Side-chain swaps in a nanobody against a YbaB/EbfC family protein

An arginine projects from a helix of the target, a YbaB/EbfC family DNA-binding protein from Actinomycetes, offering a binder a positive charge, hydrogen-bond donors and a long stem to lie against. The binder here is a nanobody (VHH), varied by one swap at a time. Every structure and outcome below is a computed prediction, and none has been measured in an experiment.

The target sequence is: MAARTRAVADRLNQVKATARDANDLAEVTVDSTGVLIDLKLSERIQRVPPDAVARAILNAAQQARVEAAKKSRDVVTEVMGPDSVAARTIAEQIEQRLQRSADEERREGIIR

The starting nanobody is: EVQLVESGGGVVQPGRSLRLSCAASGFLILFYPMHWVRQAPGKGLEWIGNILTGGITNYNPSLKSLVTISRDDSTNTLYLQMNSLRAEDTAIYYCARDDGPRPSPDVDGFDYWGKGTLVTVSS

The predicted pose of the binder on its target:
Amino acid sequence: MAARTRAVADRLNQVKATARDANDLAEVTVDSTGVLIDLKLSERIQRVPPDAVARAILNAAQQARVEAAKKSRDVVTEVMGPDSVAARTIAEQIEQRLQRSADEERREGIIR
Amino acid sequence: EVQLVESGGGVVQPGRSLRLSCAASGFLILFYPMHWVRQAPGKGLEWIGNILTGGITNYNPSLKSLVTISRDDSTNTLYLQMNSLRAEDTAIYYCARDDGPRPSPDVDGFDYWGKGTLVTVSS
């Protein structure tokens, strides 16, 4: 258990996910926990309203978090074994945490 | 089964430093905001601070210069470093997991708590 926890942590530190919005205005990279670690903006943002840029960033971040959740779940399952009850429980926690937190932050936590 | 187990408490002299540990099992602390809370004898709960999933720490302003929160994801362990301890720092110290959508010092939002570790600062 302790050796597999270290292996999971080491592997998760390597996970990154990158996504772009549908209009290619923003490209967001997040780590395994969904934290933003890189943001790239197209020169085309000069020709769109700031609100459109904000929505593009949020949409790219949401897509990146979905991919990060998949990658992180796969790491836990691979390292701990797909038949492990602990692995399945932790994998479900990761998916719920990243999906719920992102949705709730967007709707409630950012706008007070 | 989610468990949090604090350790490192004991009797210390005023002015000394102490590091508390919180070993987590059943979940990965990397994915949750984690908090330290204390309760002095006969007093209510006092939030000490947290560490967020991205590693950012926040502290109770009254304690900010005295404490440091860290974690080691490879051992799934949360730490509280306390410096320049005073008699008023005598308390039971708890670690807790925050499963809310937004991290908050509101202890009502913490879903799992350790049993606590007693720190007694006595001359």

Numbering runs sequentially along each chain and follows no antibody scheme. The arginine is target R97, with Q93 and R100 nearby, along with a largely nonpolar surface formed by helical L12, I90 and I94 and loop residue T33. The nanobody meets this site mainly through its CDR1 and CDR3 loops. Each design is made from, and compared with, the best one so far, called the template.

1. Binder L30, in CDR1, rests against target L12 and T33. With L30M, is the nanobody predicted to hold the target more firmly? Yes, more firmly, and this design becomes the template. M30 touches the same residues, so the contacts alone do not explain the gain, though an unbranched, flexible side chain may settle more comfortably against them.

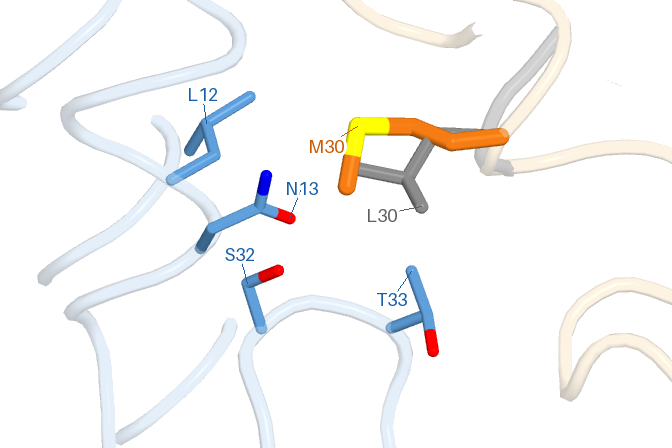
The L30M swap, with the old side chain in gray, the new one in orange and target L12, N13, S32 and T33 in blue. Dashes in these pictures mark polar contacts in a single prediction; the text goes by what most predictions agree on, which may be fewer bonds.

2. Binder D99, in CDR3, forms salt bridges with target R97 and R100 and a backbone hydrogen bond to R100. True or false: D99E strengthens predicted binding. False; it gets weaker, and the template keeps D99. E99 has only a backbone hydrogen bond to target R97. Since the charge is unchanged, the extra methylene probably puts the carboxylate out of position for the arginines.

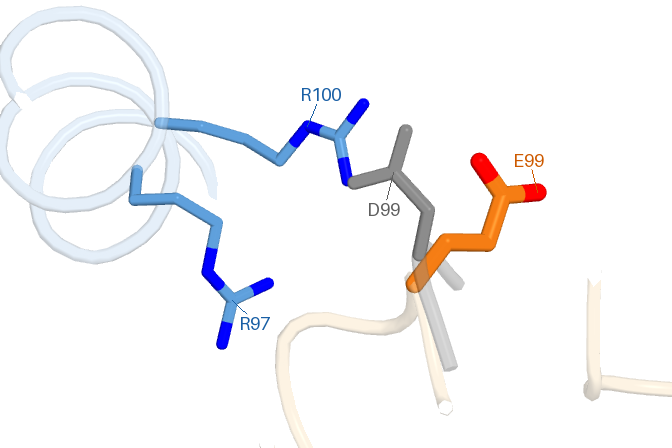
D99E beside target R97 and R100.

3. D99P puts a proline in place of that same arginine-paired aspartate. Is this bad news for binding? Yes, predicted binding suffers badly. The nanobody can no longer be placed on the target with confidence, so there are no new contacts to read. Proline removes the charge and restricts the backbone, and either could be responsible.

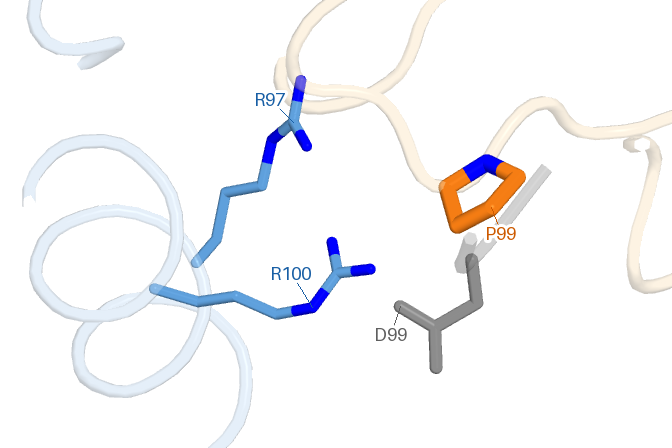
D99P with target R97 and R100.

4. Binder F31, in CDR1, nestles among target L12, S32, T33 and I94, with a backbone hydrogen bond to R97. Is the nanobody expected to bind better with F31A? No, far worse. No reliable arrangement of the complex emerges, plausibly because a methyl group leaves empty most of the space the ring fills.

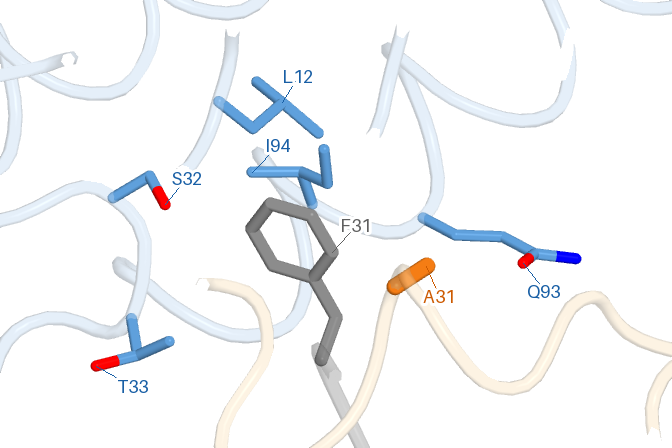
F31A among target L12, S32, T33, Q93 and I94.

5. Binder P101, in CDR3, lies against target E104. Would trading the template for the P101V design improve predicted binding? No, it is a setback. V101 still touches E104, but binder D99 loses its salt bridges to target R97 and R100. This suggests that the rigid proline helps by shaping the loop that presents the aspartate.

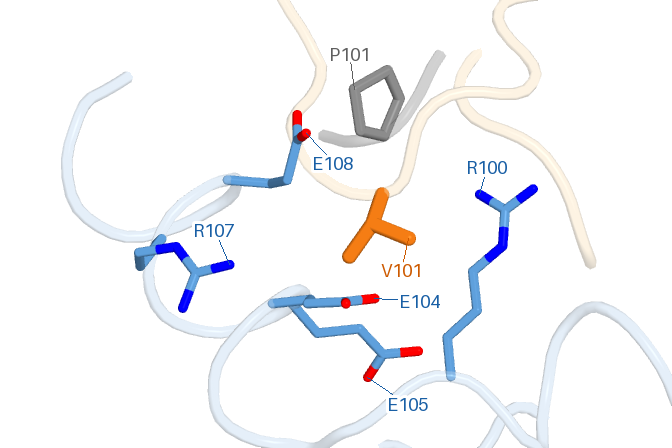
P101V near target R100, E104, E105, R107 and E108.

6. Binder T53, in CDR2, only grazes T33 and V35 on the target's loop. What does T53E do to the modelled strength of the complex? It strengthens it, and E53 joins M30 in the template. The glutamate rests on target T33 and forms a salt bridge with R97, while binder F31 gains contact with target L98. The likely benefit is an acid long enough to reach the arginine from CDR2.

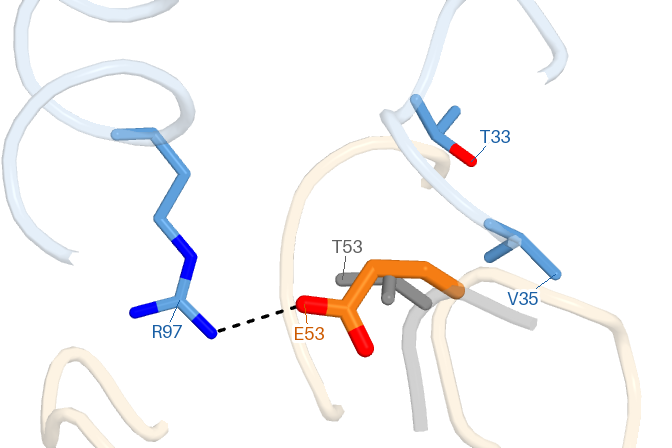
T53E with target T33, V35 and R97.

7. D99Q gives the binder a neutral amide where aspartate pairs with target R97 and R100. Would this design be expected to grip more firmly? No, much less firmly. Q99 keeps the backbone hydrogen bond to R100 but cannot form the salt bridges, which is probably the main cost. Elsewhere, binder P101 picks up target S101, and binder F31 loses target L98.

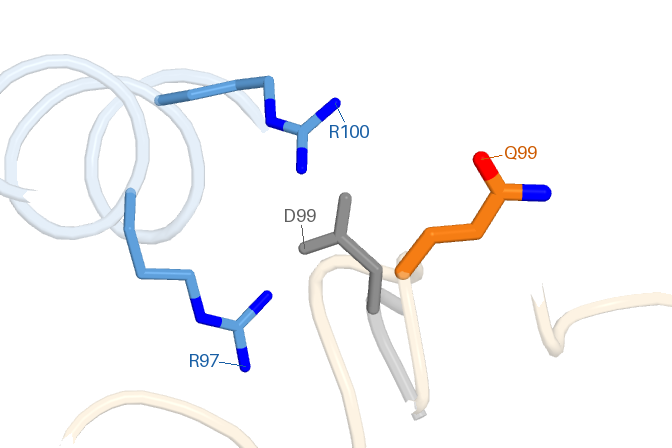
D99Q next to target R97 and R100.

8. Binder F27, in CDR1, makes only glancing contact with target I90 and Q93. True or false: F27T strengthens binding in the prediction. True, binding improves, and T27 is carried forward with M30 and E53. The threonine hydrogen-bonds to target Q93. A small polar side chain with a partner seems to serve better here than a large ring with little to lean on.

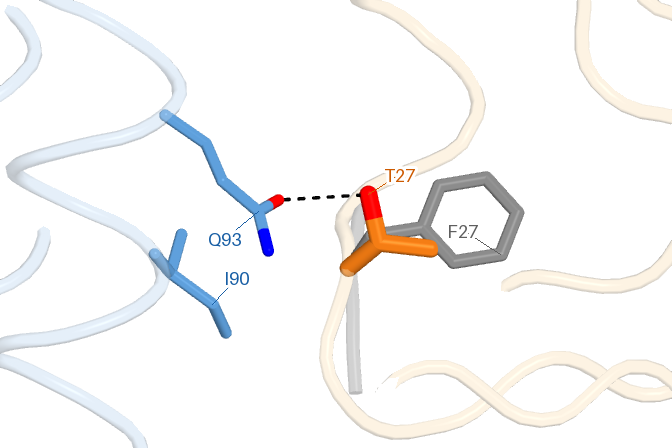
F27T beside target I90 and Q93.

9. Binder D98, in CDR3, just brushes target R97. Is D98S bad news for binding? No, the news is neutral: predicted binding is about the same, and the template stays as it is. S98 makes no lasting contact with the target. An acid that is merely near the arginine apparently adds little.

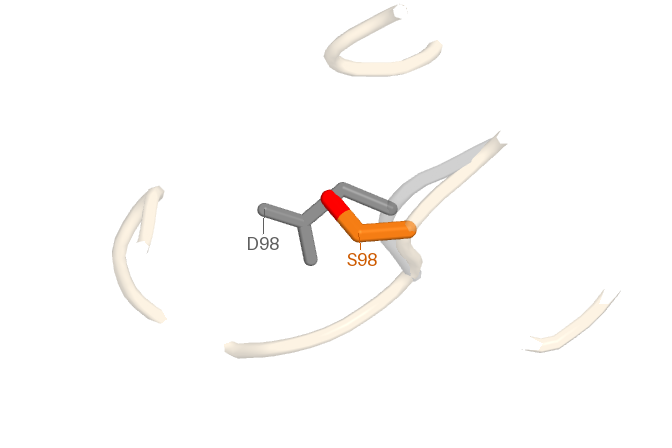
The D98S swap, with no target residue close enough to be drawn.

10. Binder E53 leans on target T33 and pairs with target R97. Does the nanobody bind better with E53I? No, it is predicted to bind far worse. I53 still touches T33, but the salt bridge is gone, as is the backbone hydrogen bond from binder G100 to target R97. Binder F31 also loses a contact with target S72 that it has in the current template. Threonine and isoleucine both trail glutamate here, which points to the charge as the useful feature.

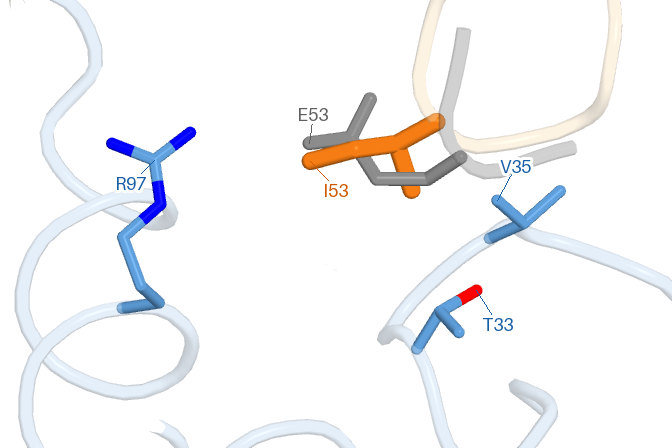
E53I with target T33, V35 and R97.

11. Binder F31 now touches target L12, S32, T33, S72, I94 and L98. Would replacing the template with the F31M design improve computed binding? No, it is a large setback. M31 retains T33, I94, L98 and the backbone hydrogen bond to target R97, but lets go of L12, S32 and S72, and binder M30 slips off T33. Methionine is hydrophobic, yet it seems too slender to stand in for a broad, flat ring.

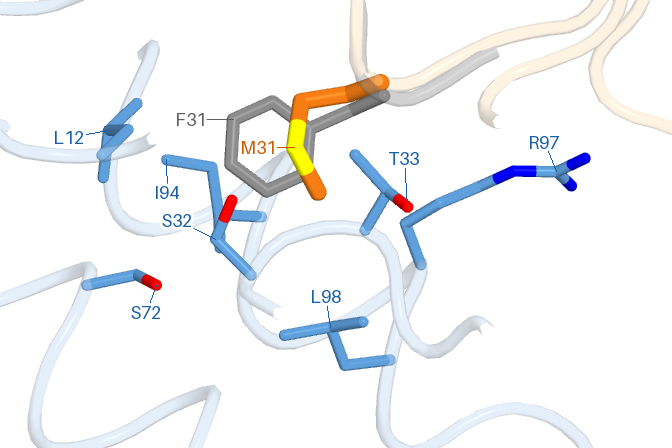
F31M among target L12, S32, T33, S72, I94, R97 and L98.

12. In the present template, binder P101 sits against target E108. What does P101V do to the predicted strength of the complex now that T27 and E53 are in place? It weakens it greatly. V101 only skims target R100 and E104. Binder D99 loses its salt bridge to target R97, and binder F31 and E53 part from target S72 and T33 respectively. Again the effects spread beyond the swap, consistent with proline holding CDR3 in shape.

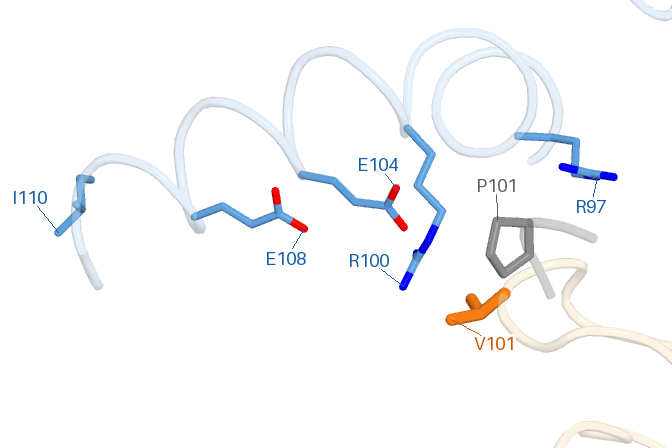
P101V near target R97, R100, E104, E108 and I110.

13. Binder Y32, in CDR1, lies against target R97. With Y32H, would the modelled hold on the target be firmer? No, it is far looser. H32 scarcely reaches target Q93 and R97, and neighbouring binder F31 loses its backbone hydrogen bond to that arginine. Tyrosine's larger, electron-rich ring is probably the better surface for a positively charged side chain.

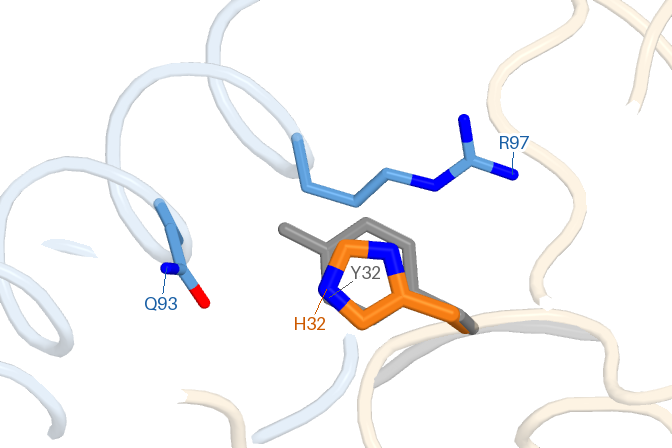
Y32H beside target Q93 and R97.

14. The binder has an R97 of its own, at the base of CDR3, in faint contact with target Q93. True or false: the binder swap R97T strengthens predicted binding. False; it gets much weaker. T97 has no stable contact with the target, but so small a change at the interface does not explain so large a drop. The binder's arginine may instead support the conformation of its own loops.

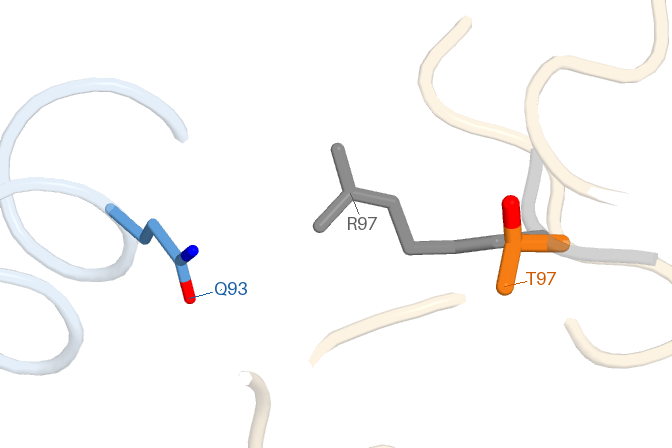
Binder R97T with target Q93.

15. Binder L28, in CDR1, sits on target I90. Does L28D spell trouble for binding? Yes, predicted binding suffers severely, and no trustworthy bound structure results. The target surface here, with V8, L12 and V76 around I90, is hydrocarbon, so a carboxylate would presumably give up its water and find no partner in return.

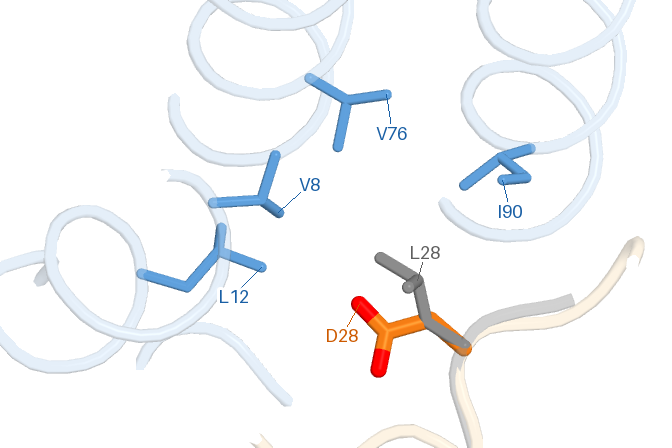
L28D laid onto the earlier design's pose, with target V8, L12, V76 and I90.

16. D99K reverses the charge of the binder residue that bridges target R97 and R100. Is binding predicted to be better? No, far worse. K99 has only marginal contact with target R97. Binder G100 loses its backbone hydrogen bond to that arginine, and binder F31 and E53 lose target S72 and T33 respectively. Repulsion between like charges probably adds to the cost of the missing salt bridges.

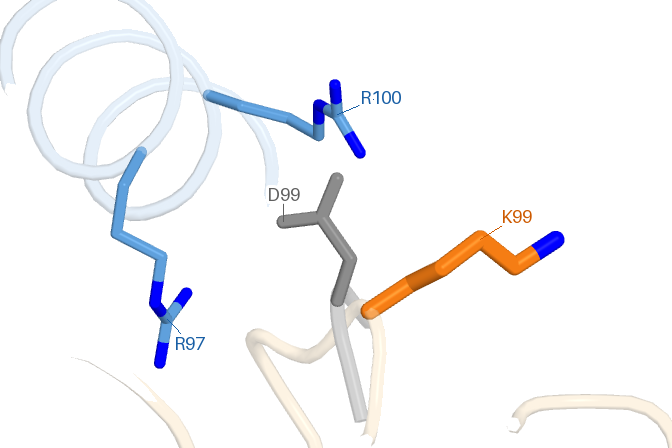
D99K beside target R97 and R100.

17. Y32R puts an arginine where the binder's tyrosine ring meets target R97. Would this design be a predicted improvement on the template? No, it is a major setback, and the position of the nanobody becomes uncertain. The swap removes the aromatic face and brings a positive charge close to another, and both changes are likely to hurt.

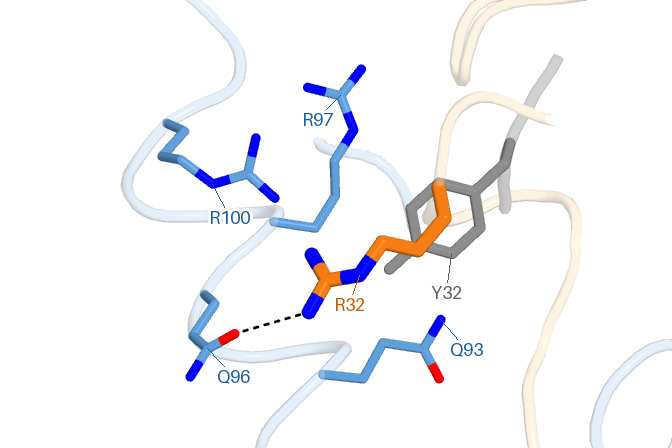
Y32R with target Q93, Q96, R97 and R100.

18. F31L puts a branched aliphatic side chain in place of the binder's ring among target L12, S32, T33, S72, I94 and L98. What does it do to the computed strength of the complex? It weakens it sharply, leaving no dependable picture of the interface. With alanine, methionine and leucine all far behind phenylalanine, this spot appears to need the ring's size and shape as well as its hydrophobicity.

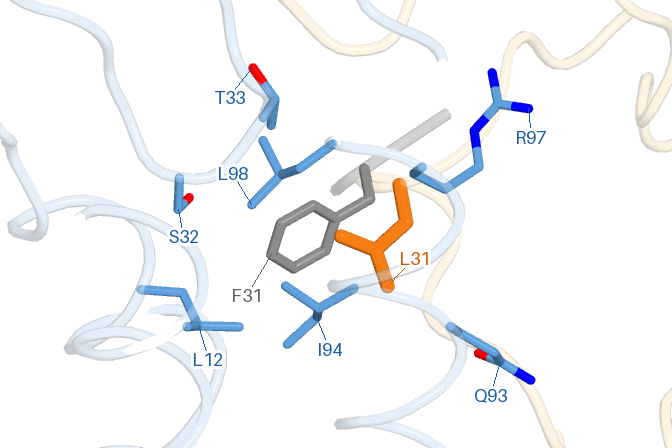
F31L among target L12, S32, T33, Q93, I94, R97 and L98.

19. L28Y exchanges the binder's leucine on target I90 for an aromatic side chain. Would the nanobody be expected to hold on more firmly? No, much less firmly, and no convincing bound arrangement is found. Tyrosine may be too bulky or its hydroxyl too polar. Together with the aspartate result, this suggests a preference for a medium-sized nonpolar side chain.

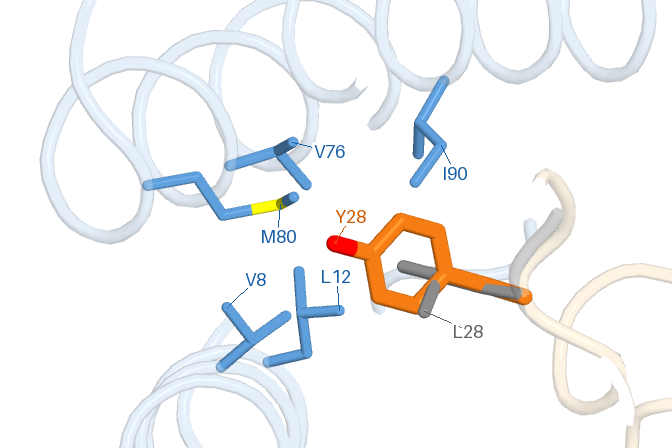
L28Y laid onto the earlier design's pose, with target V8, L12, V76, M80 and I90.

The best design overall is design 8, which carries F27T, L30M and T53E. It is predicted to bind far better than the starting nanobody, and its interface is modelled with confidence.

Its sequence is: EVQLVESGGGVVQPGRSLRLSCAASGTLIMFYPMHWVRQAPGKGLEWIGNILEGGITNYNPSLKSLVTISRDDSTNTLYLQMNSLRAEDTAIYYCARDDGPRPSPDVDGFDYWGKGTLVTVSS

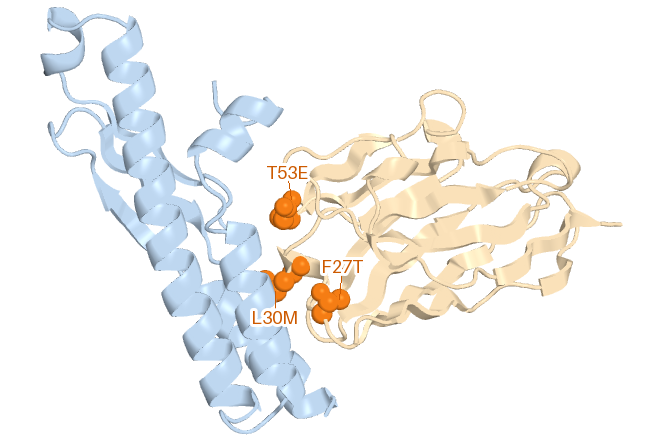
The whole final complex, with the target in pale blue, the binder in pale orange and the side chains that differ from the start as orange spheres.

The predictions favor a binder that surrounds target R97. Binder E53 and D99 supply salt bridges, Y32 supplies an aromatic face, and F31 and G100 add backbone hydrogen bonds. Placement appears to matter along with charge. Binder position 99, which also pairs with target R100, does better with aspartate than with the longer glutamate, while the acid at binder position 98 can give way to serine with little effect.

On the neighbouring nonpolar surface, the predictions favor closely fitted side chains from CDR1: phenylalanine at 31 among target L12, T33, I94 and L98, methionine at 30 against target L12 and T33, and leucine at 28 on target I90. At binder position 27 they prefer a threonine that can hydrogen-bond to target Q93. They also favor keeping the binder's P101 and R97, possibly for the shape these give the loops.

The changes to avoid, by the same predictions, are removing the acid at binder position 53 or 99, putting a positive charge at 32 or 99, shrinking or removing the ring at 31 or 32, and placing an acidic or bulky polar side chain at 28.